Researcher: How can a nanobody cover exposed hydrophobic side chains while satisfying the charged groups beside them? That is the problem at this site on a polysaccharide biosynthesis domain-containing protein from Opisthokonta.

The target is: MDPKFLKLTKLDEKIYSTFRETFKELDIKLLKPDDLKSDEAKETWRPFCNQFEGLIEDFNYGTLLRLDCEKDYTEENTIFATRVQFFAVEIARNREGYNNTVFMSKSSKS

The starting nanobody, our first reference, is: QVQLVESGGGLVQAGGSLRLSCAASGSIADYHQTGWYRQAPGKQRELVAAIVRTGYIGYADSVKGRFTLSRDNAKNTVYLQMNSLKPEDTAVYYCNVGDIRSYWGQGTQVTVSS

Folding the sequences together gives this model.
Amino acid sequence: MDPKFLKLTKLDEKIYSTFRETFKELDIKLLKPDDLKSDEAKETWRPFCNQFEGLIEDFNYGTLLRLDCEKDYTEENTIFATRVQFFAVEIARNREGYNNTVFMSKSSKS
Amino acid sequence: QVQLVESGGGLVQAGGSLRLSCAASGSIADYHQTGWYRQAPGKQRELVAAIVRTGYIGYADSVKGRFTLSRDNAKNTVYLQMNSLKPEDTAVYYCNVGDIRSYWGQGTQVTVSS
Repeated sequence: MDPKFLKLTKLDEKIYSTFRETFKELDIKLLKPDDLKSDEAKETWRPFCNQFEGLIEDFNYGTLLRLDCEKDYTEENTIFATRVQFFAVEIARNREGYNNTVFMSKSSKS
Repeated sequence: QVQLVESGGGLVQAGGSLRLSCAASGSIADYHQTGWYRQAPGKQRELVAAIVRTGYIGYADSVKGRFTLSRDNAKNTVYLQMNSLKPEDTAVYYCNVGDIRSYWGQGTQVTVSS
């Protein structure tokens, strides 16, 4: 299946549209740790993520997110993010064509 | 759906060890992430360690070098070996399996006394 049509949550459209309204120019192909962890980044991410409290299960719990979308998880290519950050980045990567390689490695198992 | 049951918690002296187990009702190898979270009273639930589908294991900085996550896919079980335990490791530990959906166990209490 083309990643552009993959749903990750019930709210993918709202997450994606709000994400790109808030982060118009963020390079999601290659994230830098400061894009998530700097004081400036946190001032933007906090209100964005808090919109989804009660809407996305476990919205602020930590999860593993890749920095470079063309590489797999490694010590150098992994950062802890909240679940909402993970969904926002991965939905956008899917919609904008950056996850085709990773999608092809994911088996279609139920 | 997968069902998760944690075991192995208990009371242990500081410096001691415990091994937590999480038995799953079905295959967990293909989920994006399987791991352990913990929650101390009055605190947010935090990720302790997780293994992604490709086998990379990430650890919170507070447990690196002391905790080791492992997975036995044949038994649908994930483990957390906790060594050099400190009182600040006291929490309820939860097993989690997640990708699009998130499944949780009921939790197992770990108490580390000084």

Modeller: Structures and outcomes here are all predicted, with nothing measured. Numbering runs sequentially along each chain. The binder's CDR2 meets target Leu64 and Tyr73, its framework covers target Tyr61 and Phe80, and its CDR3 reaches target Asp58.

Researcher: What happens with leucine in place of Val52 and phenylalanine in place of Tyr56, both in CDR2?

Modeller: The variant scores far below the reference. Val52 rests against target Leu64 and Tyr73, and Tyr56 against target Tyr73, Thr74, Glu75 and Thr78. No reliable binding arrangement emerges, so contacts cannot explain why such conservative substitutions cost so much.

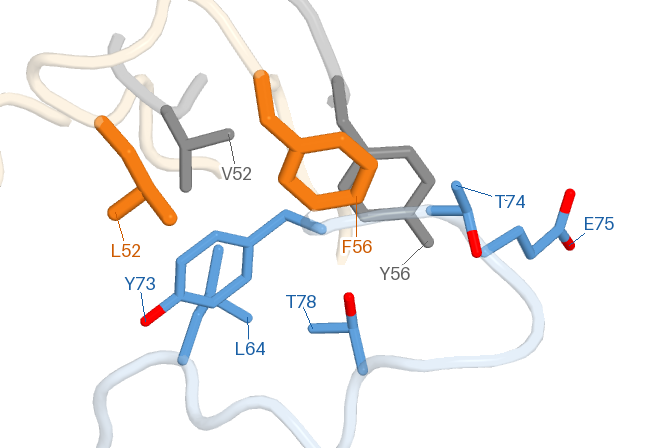
Leucine in place of Val52 and phenylalanine in place of Tyr56 near target Leu64 and Tyr73, with old side chains gray, new ones orange and target residues blue. Only one of the repeated predictions is pictured each time, with dashes for its possible hydrogen bonds; the text goes by what most predictions agree on, which may be fewer bonds.

Researcher: And isoleucine in place of Val52, serine in place of Thr54 and phenylalanine in place of Tyr59, all in CDR2?

Modeller: That is predicted to destabilize the complex. Positions 52 and 59 keep their contacts, but serine loses threonine's packing and hydrogen bond with target Asp72, which may contribute.

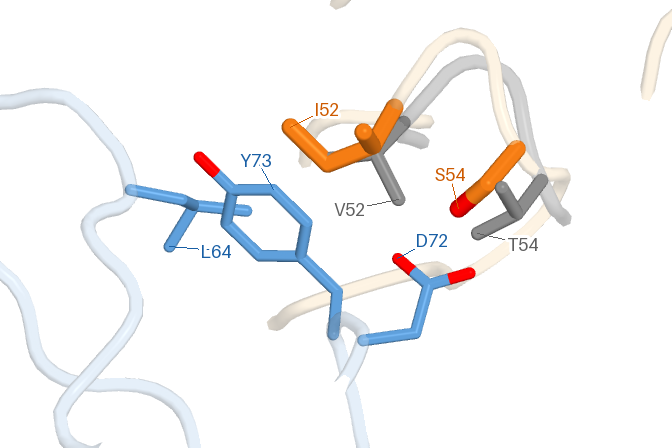
Isoleucine in place of Val52 and serine in place of Thr54, beside target Leu64, Asp72 and Tyr73.

Researcher: Aspartate in place of Tyr56, asparagine in place of Tyr59 and, in CDR3, arginine in place of Ser102?

Modeller: This scores far below the reference, with no dependable placement. Removing the ring at 56 and the serine that hydrogen-bonds to target Asp58 could disturb both loops' contacts.

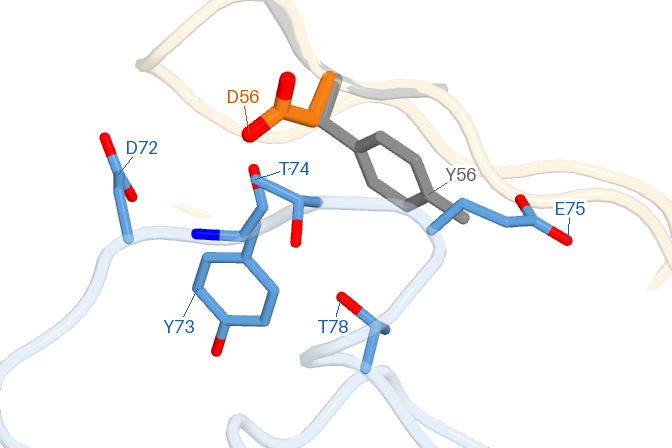
Aspartate in place of Tyr56, overlaid on the reference pose near target Tyr73 and Glu75.

Researcher: What about serine in place of Gly58 and lysine in place of Tyr59?

Modeller: The pair is predicted to destabilize the complex greatly. These CDR2 residues originally just graze target Leu64 and Phe80, respectively, and the variant's position is uncertain, leaving the cause open.

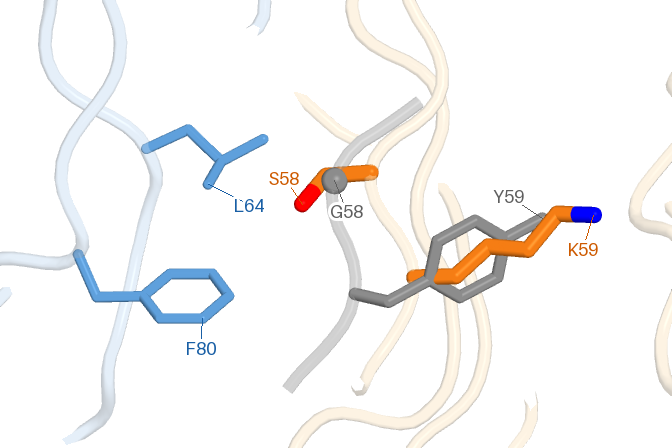
Serine in place of Gly58 and lysine in place of Tyr59, near target Leu64 and Phe80.

Researcher: Isoleucine in place of Val52, leucine in place of Tyr56 and aspartate in place of Ser102?

Modeller: The variant falls far below the reference and cannot be placed reliably. Aspartate might repel target Asp58, while leucine lacks tyrosine's broad, flat face.

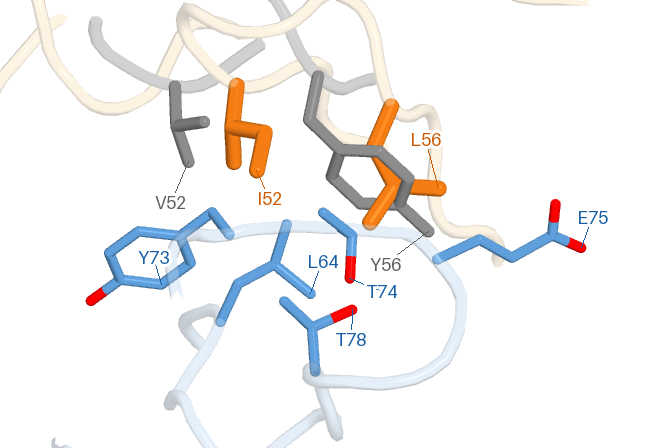
Isoleucine in place of Val52 and leucine in place of Tyr56, near target Leu64 and Tyr73.

Researcher: Leucine in place of Val52 with phenylalanine in place of Gly98, in CDR3?

Modeller: This scores above the reference and replaces it. Leu52 keeps valine's partners. Where glycine had no stable contact, Phe98 lies against the target's helical Arg83, Phe86 and Phe87, plausibly covering unused surface. Binder Tyr37 and Asn96 gain hydrogen bonds to that arginine, and Tyr56 reaches target Leu64. In exchange, binder Gln33 loses its bond to the Leu64 backbone, and Thr54 its packing against target Asp72.

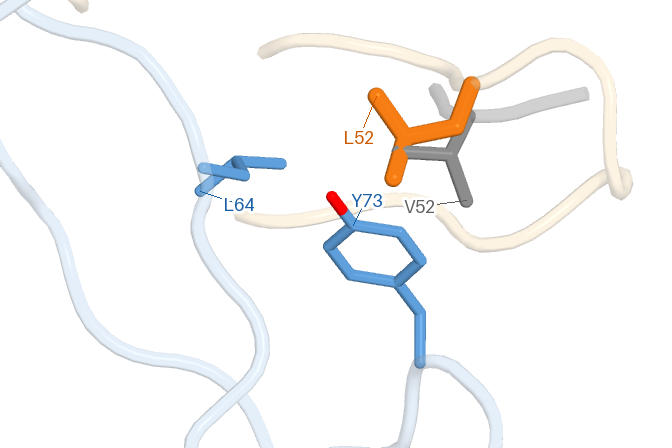
Leucine in place of Val52, beside target Leu64 and Tyr73.

Researcher: Aspartate in place of Arg53 in CDR2, and glutamine in place of Asp99 in CDR3?

Modeller: They are predicted to destabilize the complex. Position 53 goes from no lasting contact to brushing target Lys106, and 99 still grazes target Phe87. Such marginal contacts do not explain the decline.

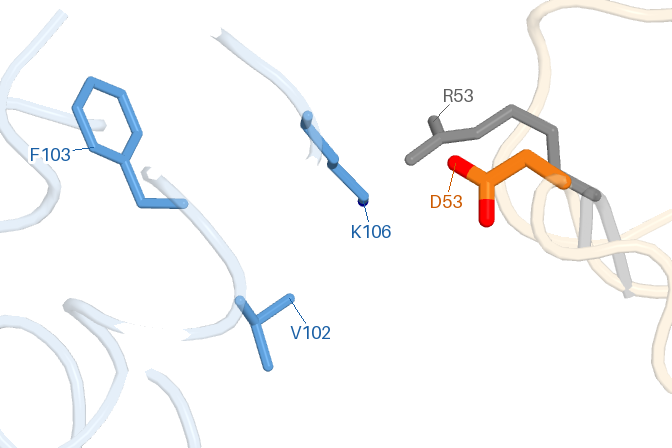
Aspartate in place of Arg53, near target Val102, Phe103 and Lys106.

Researcher: Tryptophan in place of Tyr31 in CDR1, tryptophan in place of Phe98 and tyrosine in place of Ser102?

Modeller: That scores far below the reference, without a trustworthy pose. Tyr31 has no steady partner, but Ser102 now touches target Glu57 and hydrogen-bonds to target Asp58 and Arg83. Bulkier residues at 98 and 102 may crowd that arginine.

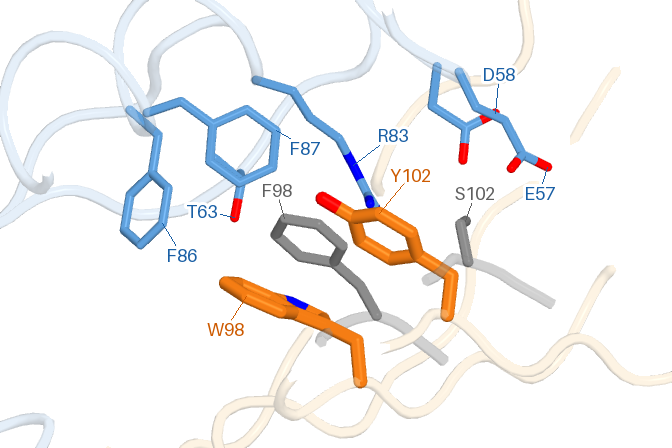
Tryptophan in place of Phe98 and tyrosine in place of Ser102, near target Asp58, Arg83 and Phe86.

Researcher: Isoleucine in place of both Tyr31 and CDR3's Asn96?

Modeller: Strong destabilization is predicted, and the binding geometry is unresolved. Isoleucine's side chain cannot reproduce asparagine's hydrogen bond to target Arg83, though the substitution at 31 may also matter.

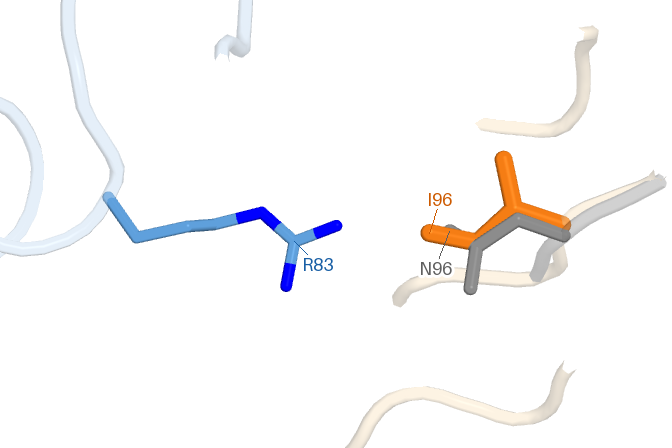
Isoleucine in place of Asn96, near target Arg83.

Researcher: Lysine in place of Arg53 and tyrosine in place of Ser102?

Modeller: The pair scores far below the reference, with no settled pose. Lysine preserves the charge at a position lacking steady contact, so suspicion falls on tyrosine, which may not fit where serine bridges target Asp58 and Arg83.

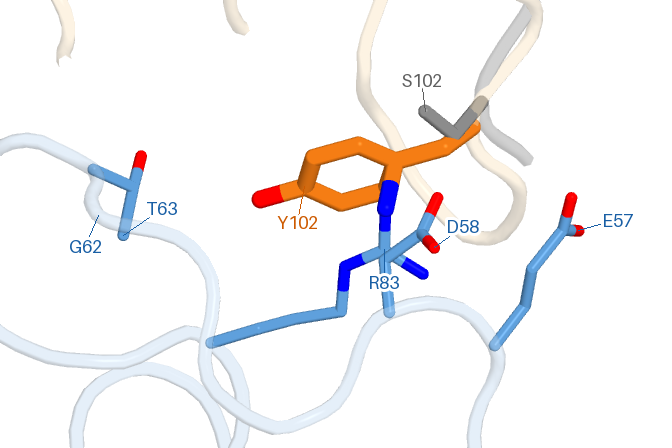
Tyrosine in place of Ser102, near target Glu57, Asp58 and Arg83.

Researcher: Serine in place of Asp30 and phenylalanine in place of His32, in CDR1, plus phenylalanine in place of Tyr56?

Modeller: These are predicted to stabilize the complex, giving a new reference. Position 30 has no stable contact either way. His32 now meets only target Phe86, whereas Phe32 also meets target Tyr73, perhaps extending the aromatic cluster. Phe56 keeps tyrosine's packing but gives up a hydrogen bond to target Glu75. Leu52 and Phe56 fare badly together in the starting design, so their effect apparently depends on the surrounding sequence.

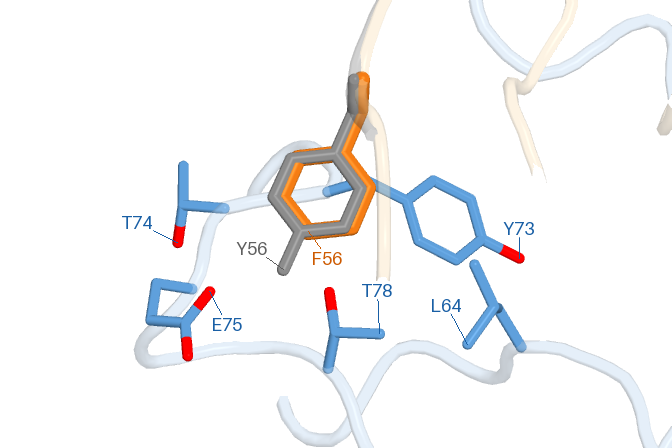
Phenylalanine in place of Tyr56, beside target Leu64, Tyr73 and Glu75.

Researcher: Valine in place of Ala50 in CDR2, histidine in place of Phe56 and serine in place of Asn96?

Modeller: The variant scores far below the reference. Valine makes fuller contact with target Leu64, but histidine retains only target Tyr73 and Thr74, and serine loses the bond to target Arg83. Binder Gln33 and Leu47 also lose packing against the target's strand, suggesting wider loosening.

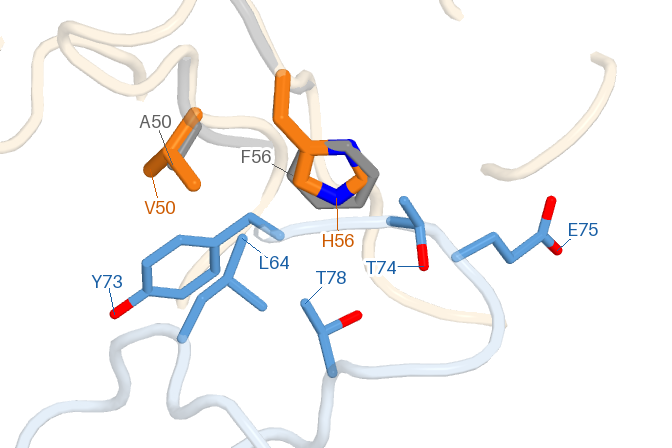
Valine in place of Ala50 and histidine in place of Phe56, near target Leu64, Tyr73 and Thr74.

Researcher: Lysine in place of Phe32, glutamate in place of Arg53 and isoleucine in place of Phe98?

Modeller: They are predicted to destabilize the complex severely, leaving no credible arrangement. Losing both rings that meet target Phe86 is a likely cause, although no substitution is isolated.

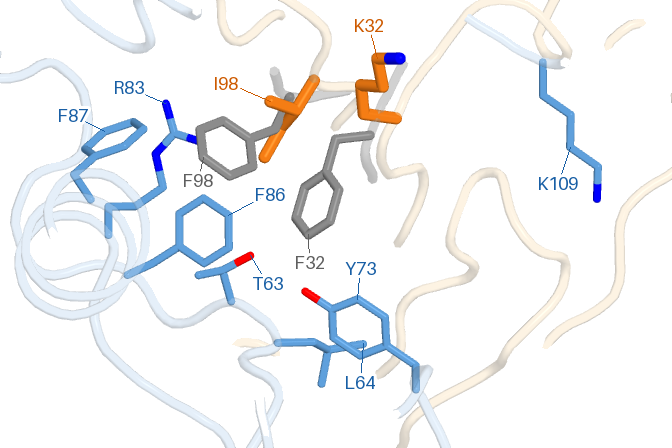
Lysine in place of Phe32 and isoleucine in place of Phe98, near target Tyr73, Phe86 and Phe87.

Researcher: Tryptophan in place of Tyr59 and arginine in place of Phe98?

Modeller: This scores far below the reference. Position 59 still skims target Phe80. Arg98 loses target Phe86 and Phe87 and puts positive charge beside target Arg83, which loses its bonds to binder Tyr37 and Asn96. Repulsion and lost packing probably outweigh gains such as a backbone hydrogen bond from binder Ile100.

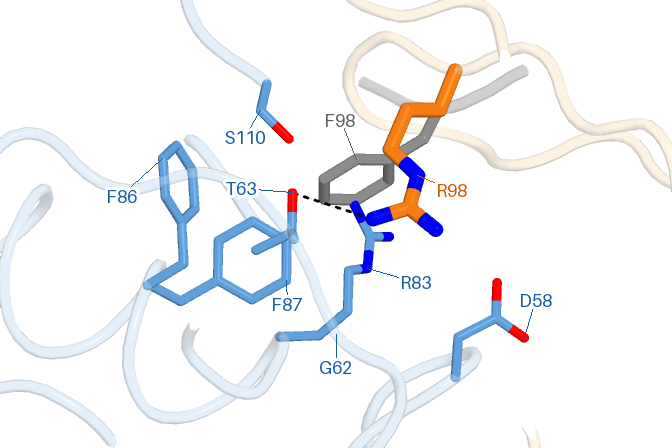
Arginine in place of Phe98, near target Arg83, Phe86 and Phe87.

Researcher: Valine in place of Thr34 in CDR1, and glycine in place of Asp99?

Modeller: The variant scores above the reference, and both substitutions carry forward. Neither residue at 34 steadily touches the target, and glycine drops a faint contact with target Phe87. Contacts do not explain the gain; altered loop shape is one possibility.

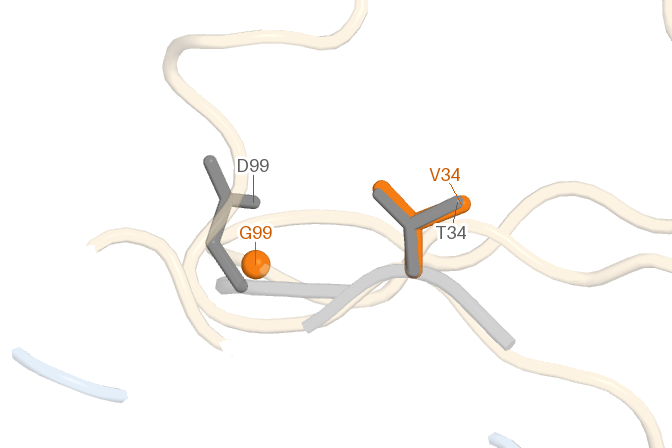
Valine in place of Thr34 and glycine in place of Asp99, with no target residue near enough to draw.

Researcher: Isoleucine in place of Phe32 and, in CDR3, tryptophan in place of Arg101?

Modeller: Marked destabilization is predicted. Isoleucine keeps target Phe86 but loses target Tyr73, while tryptophan trades a salt bridge with target Glu57 for packing against target Lys10. Either loss could account for the large drop.

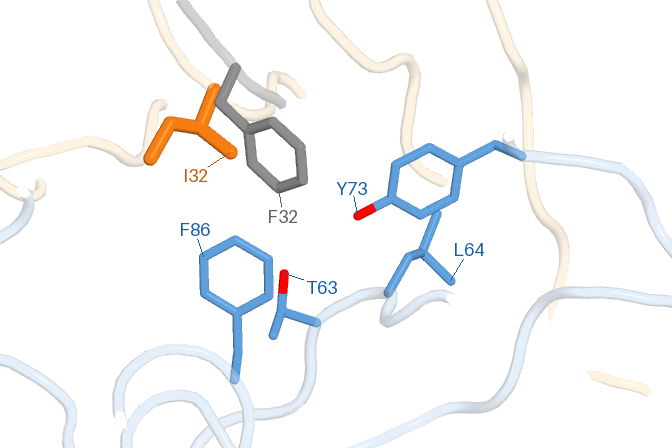
Isoleucine in place of Phe32, near target Tyr73 and Phe86.

Researcher: Glutamine in place of Phe56, with tyrosine in place of both Asn96 and Ser102?

Modeller: That scores far below the reference, with placement uncertain. It removes a well-packed ring and enlarges two small partners of target Arg83, plausibly disrupting both regions.

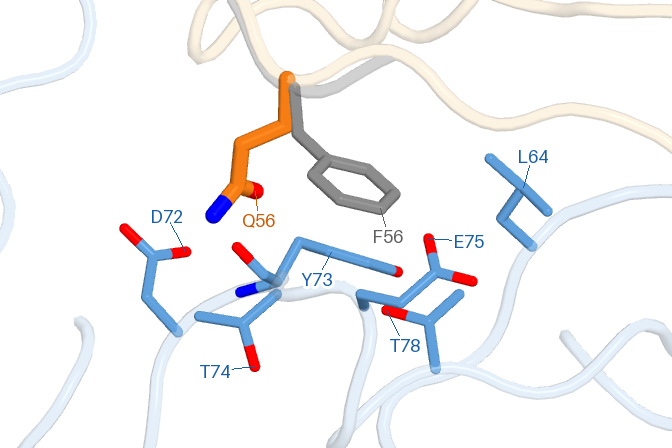
Glutamine in place of Phe56, overlaid on the reference pose near target Leu64, Tyr73 and Glu75.

Researcher: Which design is best overall?

Modeller: The current reference, which scores far above the start. It carries Ser30, Phe32, Val34, Leu52, Phe56, Phe98 and Gly99.

Its sequence is: QVQLVESGGGLVQAGGSLRLSCAASGSIASYFQVGWYRQAPGKQRELVAAILRTGFIGYADSVKGRFTLSRDNAKNTVYLQMNSLKPEDTAVYYCNVFGIRSYWGQGTQVTVSS

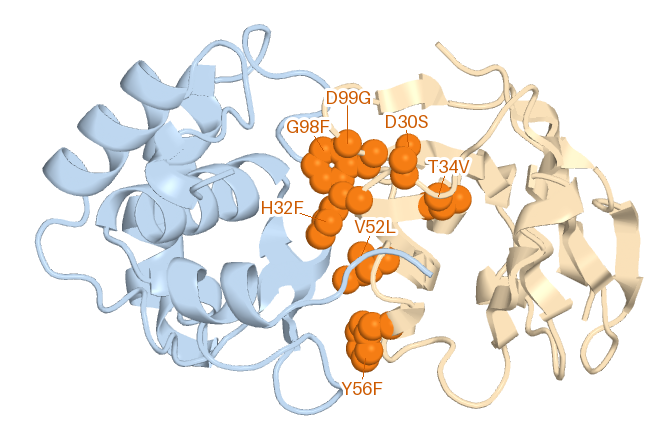
The final complex, with target pale blue, binder pale orange and substituted side chains as orange spheres.

Researcher: What does this target want from a binder?

Modeller: The predictions favor phenylalanines at binder positions 32, 56 and 98, with leucine at 52, together covering target Leu64, Tyr73, Phe86 and Phe87. Beside that patch, they favor compact polar partners: Asn96 for target Arg83, and Ser102 for both that arginine and target Asp58. Binder Arg101 and Lys64 pair with target Glu57 and Glu75, while framework Tyr37, Arg45, Leu47 and Trp104 supply further contact.

Variants with bulky residues at 96 or 102, positive charge at 98, or nonaromatic replacements for the three phenylalanines all score poorly. Because the substitutions come in groups, these preferences are inferred, but they point to aromatic cover for the hydrophobic patch and small, uncharged hydrogen-bonding side chains around target Arg83.